Interviewer: The target is a DnaB-like helicase N-terminal domain-containing protein from Gammaproteobacteria.

Target sequence: MSASPLESMPNSLSAEQAVLGGLMLDNCRWDEVADRIVADDFYTSAHREIFSEMERLLSHGKPIDLITLAEALEQNGKLERAGGFAYLAEMSKNTPSAANICAYADIVRERAVVREMISVANEIAEAGYAQDGRGSNELLDMAC

Starting nanobody, numbered sequentially: EVQLVESGGGLVQAGGSLRLSCVASGITIRNDLMAWYRQPPGNERDWVATIILSITSYADSVKGRFTVSRDNAKNTLYLQMNSLEPEDTATYYCWDGDNDIWGQGTLVTVSS

Designer: All structures and outcomes here are computed from models of the complex, not measured.

Interviewer: The first variant is G97→Q in the binder's CDR3. What does the glycine touch?

Designer: That is uncertain, since the starting design has no reliable pose. The variant is superior by the score and becomes the reference. Q97 hydrogen-bonds to target S45 and the R81 backbone and packs against both residues, probably supplying an anchor that glycine cannot.

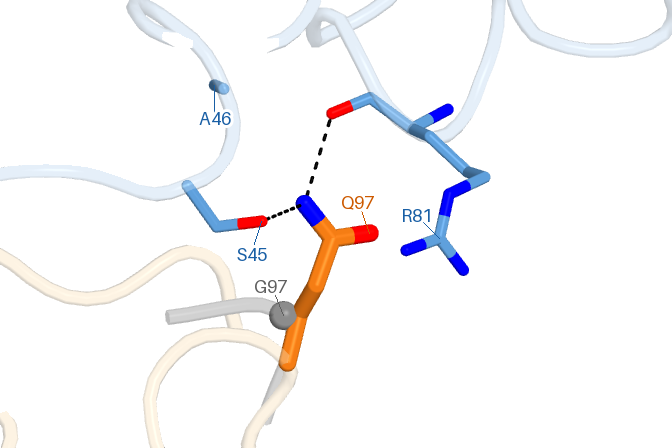
G97→Q beside target S45, A46 and R81, with the old side chain gray, the new orange and the target blue. Only one of the repeated predictions is pictured each time, with dashes for its possible hydrogen bonds; the text counts only contacts that most of the models share.

Interviewer: What about R30→H with I52→Y?

Designer: R30 in CDR1 has no consistent contact, while I52 in CDR2 rests against target Y87. The pair is far inferior, with no dependable pose. Tyrosine may be too bulky there, but the changes cannot be separated.

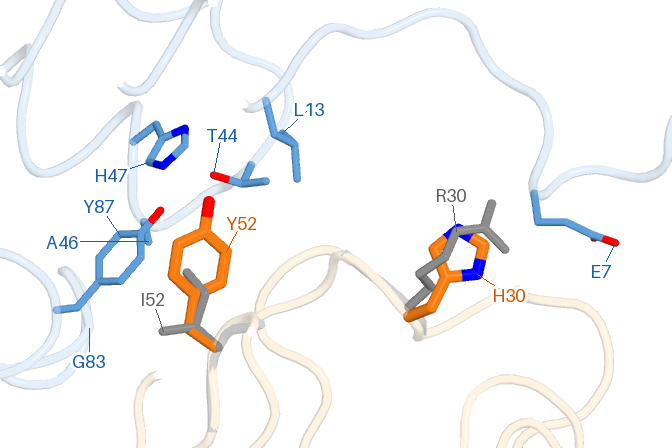
R30→H and I52→Y overlaid on the reference pose, near target E7 and Y87.

Interviewer: And R30→P alone?

Designer: It replaces that same unengaged arginine and is far inferior by the score. Docking becomes uncertain, which the contacts do not explain; proline might distort the loop.

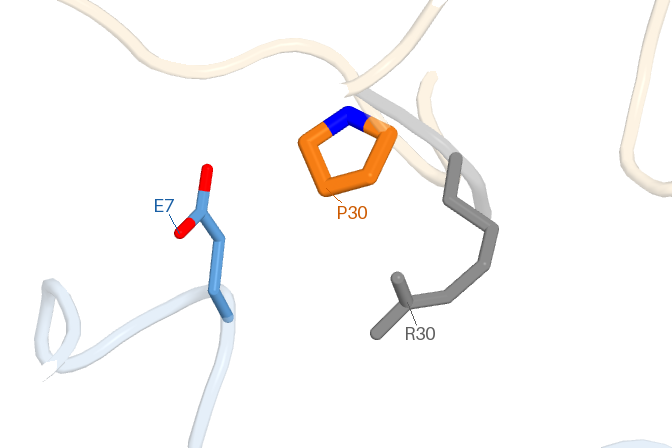
R30→P near target E7.

Interviewer: How do T28→I, N31→H and S57→N fare together?

Designer: T28 grazes target E7, N31 packs against L13, and S57 skims G83, G84 and A86. This variant is superior and takes over as the reference. I28 packs against target E7 and S8, H31 adds Y43 to its L13 contact, and N57 hydrogen-bonds to the G83 backbone. Binder R30 also bonds to target S8. These gains seem to outweigh packing lost at target E80 and R81.

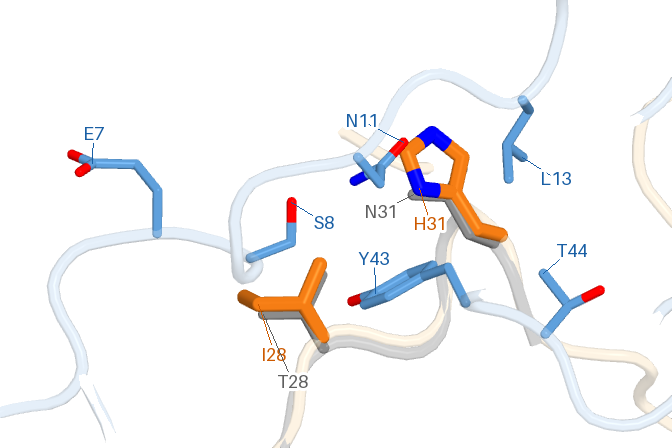
T28→I and N31→H among target E7, S8, L13 and Y43.

Interviewer: Next, L33→D with I55→N?

Designer: L33 lightly brushes target A46, E80, R81 and G83, and I55 lies against A86, Y87 and E90. By the score, the result is far inferior, and the pose is unresolved. Both changes trade a hydrophobic side chain for a polar one, which may be costly to bury.

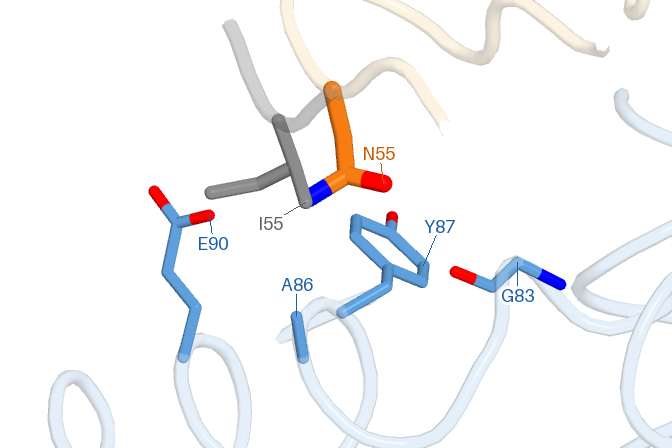
I55→N beside target A86, Y87 and E90.

Interviewer: What does D98→N do?

Designer: D98 packs against target S45 and hydrogen-bonds to its backbone. The change is inferior. N98 adds bonds to the target's Y43 backbone and S45 side chain, but the binder's R30 bond to S8, Q97 bond to S45 and H31 packing against Y43 disappear. The local gain apparently costs more elsewhere.

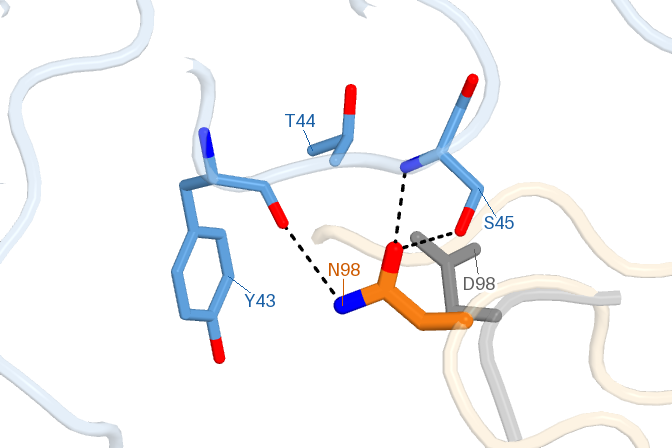
D98→N beside target Y43, T44 and S45.

Interviewer: Take I28→L, I52→G and N57→Q.

Designer: I28 contacts target E7 and S8, I52 meets Y87, and N57 bonds to the G83 backbone. The trio is far inferior, with no settled placement. Glycine removes the side chain facing Y87, and glutamine may overreach G83, though neither is tested alone.

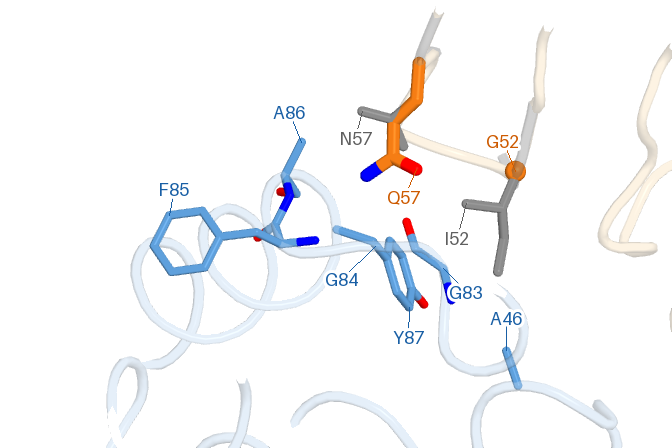
I52→G and N57→Q overlaid on the reference pose, near target G83 and Y87.

Interviewer: And I55→T with Q97→F?

Designer: I55 covers target A86, Y87 and E90, while Q97 bonds to S45 and the R81 backbone. This one scores as far inferior and lacks a credible pose. Phenylalanine cannot make those side-chain hydrogen bonds, and threonine may be too polar for its patch.

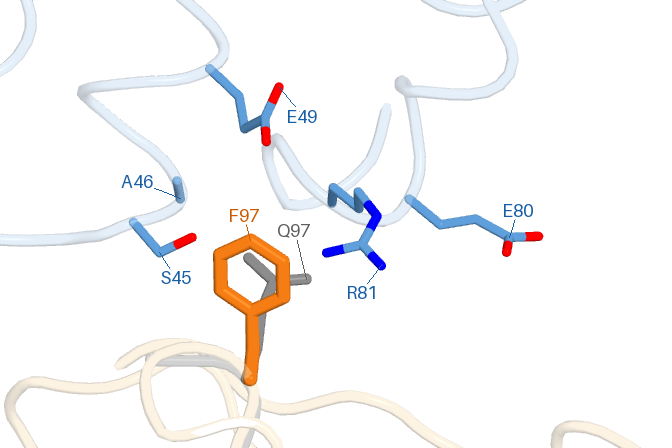
Q97→F overlaid on the reference pose, near target S45 and R81.

Interviewer: What happens with N57→F, Q97→E and D98→T?

Designer: The old residues all make hydrogen bonds to the target's backbone, at G83, R81 and S45 respectively. The variant is far inferior, and its position is undefined. Neither phenylalanine nor charged glutamate can donate to a backbone carbonyl as an amide does, which may contribute.

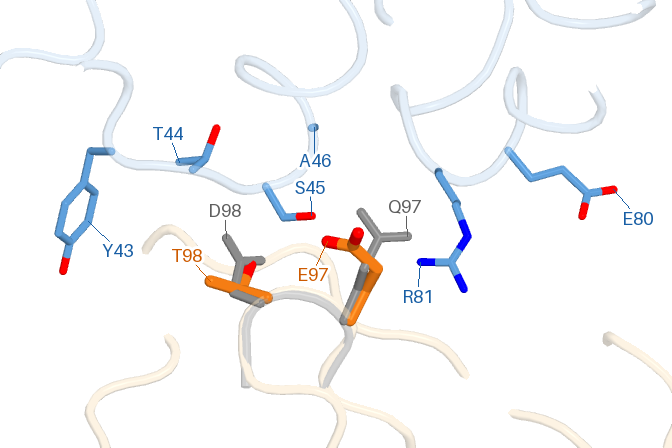
Q97→E and D98→T overlaid on the reference pose, near target S45 and R81.

Interviewer: How about L33→Q, L53→V and N57→E?

Designer: L33 sits loosely by target R81 and its neighbors, L53 packs against L13, and N57 holds the G83 backbone. The score rates this far inferior, with no trustworthy pose. Losing the amide at 57 or the leucine at 33 could be responsible.

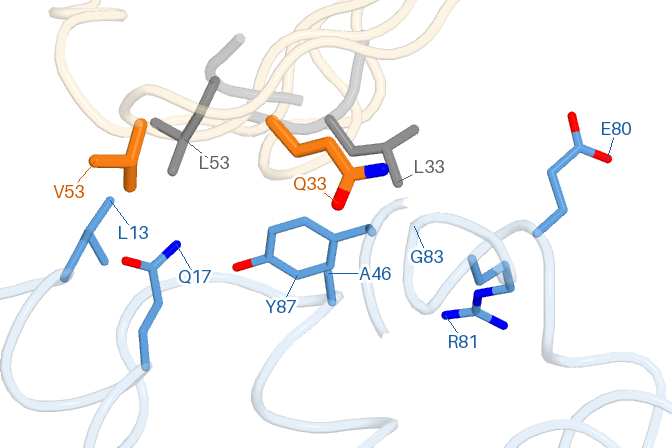
L33→Q and L53→V near target L13, R81 and Y87.

Interviewer: Then I55→V with D100→E?

Designer: I55 lies on target A86, Y87 and E90; D100 has no persistent partner. The pair is superior by the score, so it becomes the reference. V55 keeps all those contacts, E100 has no steady partner in this model, and binder W47 regains packing against target E80. A smaller hydrophobe may seat better, but the credit is unclear.

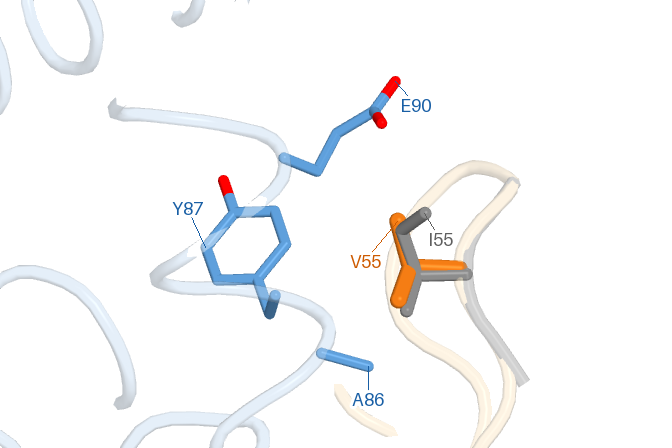
I55→V against target A86, Y87 and E90.

Interviewer: What of D32→H, L53→A and D98→N together?

Designer: D32 has no stable contact, L53 leans on target L13, and D98 bonds to the S45 backbone. The combination is superior and is carried forward. H32 packs against and hydrogen-bonds to target Y43, N98 bonds to S45 and the Y43 and S45 backbones, and A53 only grazes L13, Q17 and Y87. Binder H31 gains bonds to target N11 and T44, while some packing at E7, S45 and E80 goes. D98→N was inferior alone, so its value seems to depend on its neighbors.

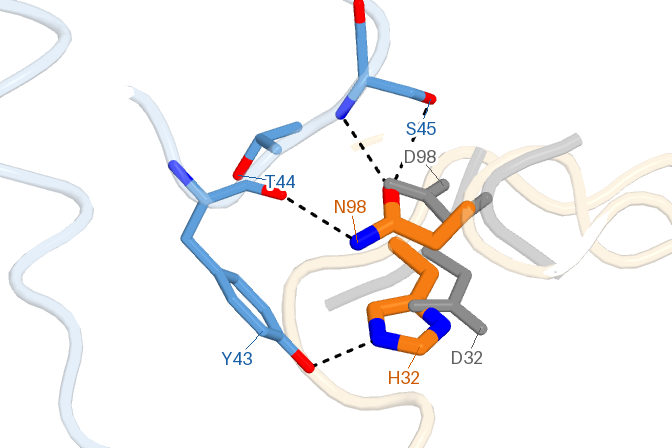
D32→H and D98→N around target Y43, T44 and S45.

Interviewer: What does L33→F give by itself?

Designer: The leucine still only brushes target A46, E80, R81 and G83. Phenylalanine is far inferior, leaving no convincing pose. Its ring may not fit the space.

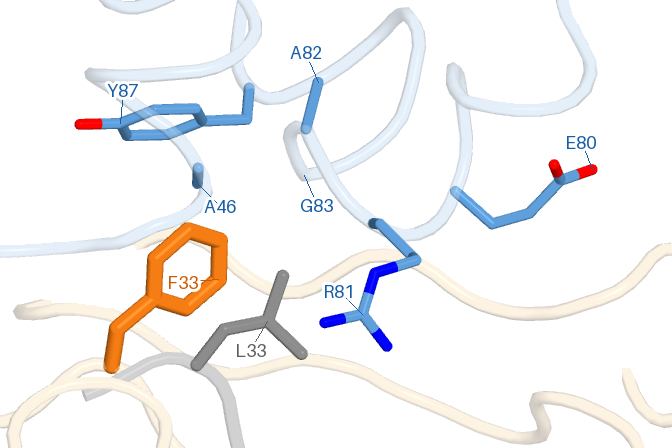
L33→F near target A46, E80, R81 and G83.

Interviewer: And L33→I?

Designer: Those same light contacts are at stake. It too is far inferior, with docking unresolved. Isoleucine matches leucine in size, so shape probably matters, perhaps in supporting the binder's own loops; the target contacts alone do not explain it.

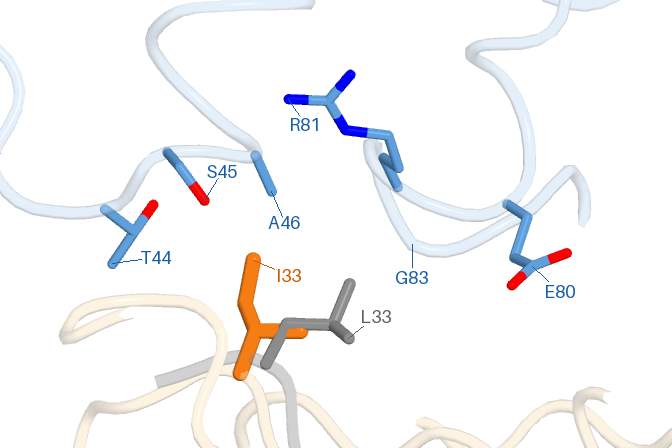
L33→I near target A46, E80, R81 and G83.

Interviewer: Consider H31→F, N57→Y and N98→Y.

Designer: H31 bonds to target N11 and T44 and packs against L13 and Y43. N57 bonds to target G83, and N98 to Y43 and S45. The variant comes out far inferior, without a firm pose. These larger rings likely disrupt closely fitted hydrogen bonds.

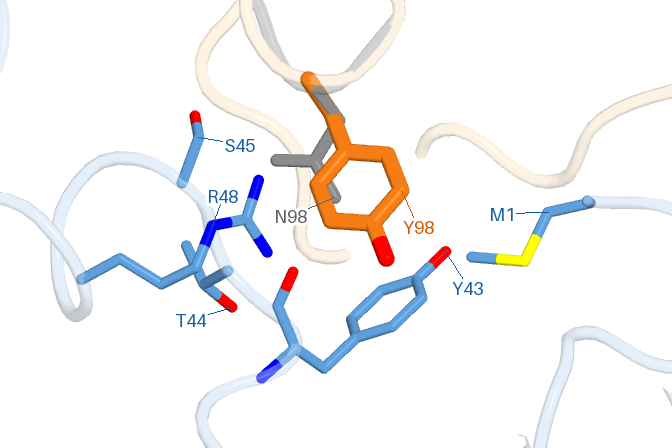
N98→Y overlaid on the reference pose, near target Y43, T44 and S45.

Interviewer: What about I28→T, A53→L and Q97→G?

Designer: I28 packs against target S8, A53 skims L13, Q17 and Y87, and Q97 bridges S45 and R81. Restoring the starting residues is far inferior by the score. T28 bonds to the target's L6 backbone and L53 makes only glancing contact, while G97 merely grazes S45. Binder L33 and W47 gain packing, but V55 loses target E90. Given the first variant, removing glutamine is the likeliest cause.

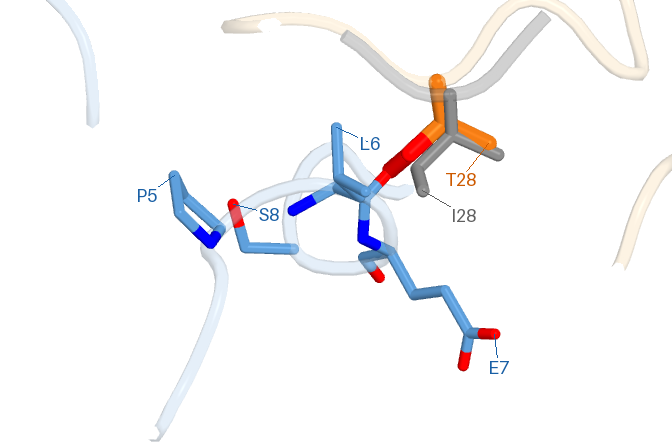
I28→T beside target P5, L6, E7 and S8.

Interviewer: Which design is best overall?

Designer: The reference formed by adding D32→H, L53→A and D98→N. It is far superior to the start by the score, with a confidently predicted interface: EVQLVESGGGLVQAGGSLRLSCVASGIIIRHHLMAWYRQPPGNERDWVATIIASVTNYADSVKGRFTVSRDNAKNTLYLQMNSLEPEDTATYYCWDQNNEIWGQGTLVTVSS

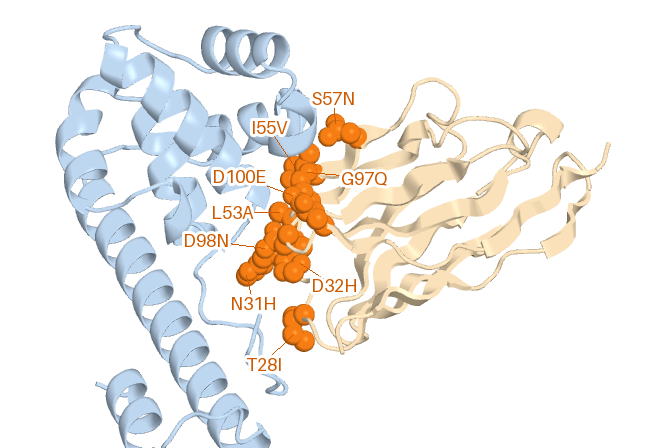
The final complex, with the target pale blue, the binder pale orange and changed side chains as orange spheres.

Interviewer: So what does this target want from a binder?

Designer: The predictions favor polar contacts around target Y43 to S45 and R81. Binder Q97 has the clearest support, joined by histidines at 31 and 32 and, in that setting, asparagine at 98. E100 also forms a salt bridge with target R81 in the final model.

They also favor aliphatic packing, with binder I52 and V55 against target Y87 and I28 against S8, alongside N57 bonding to the target's G83 backbone.

They disfavor proline at binder position 30 and replacing L33, even with isoleucine. Aromatics at 52, 57, 97 or 98 and polar residues at 55 also look risky, although that evidence comes only from combined changes.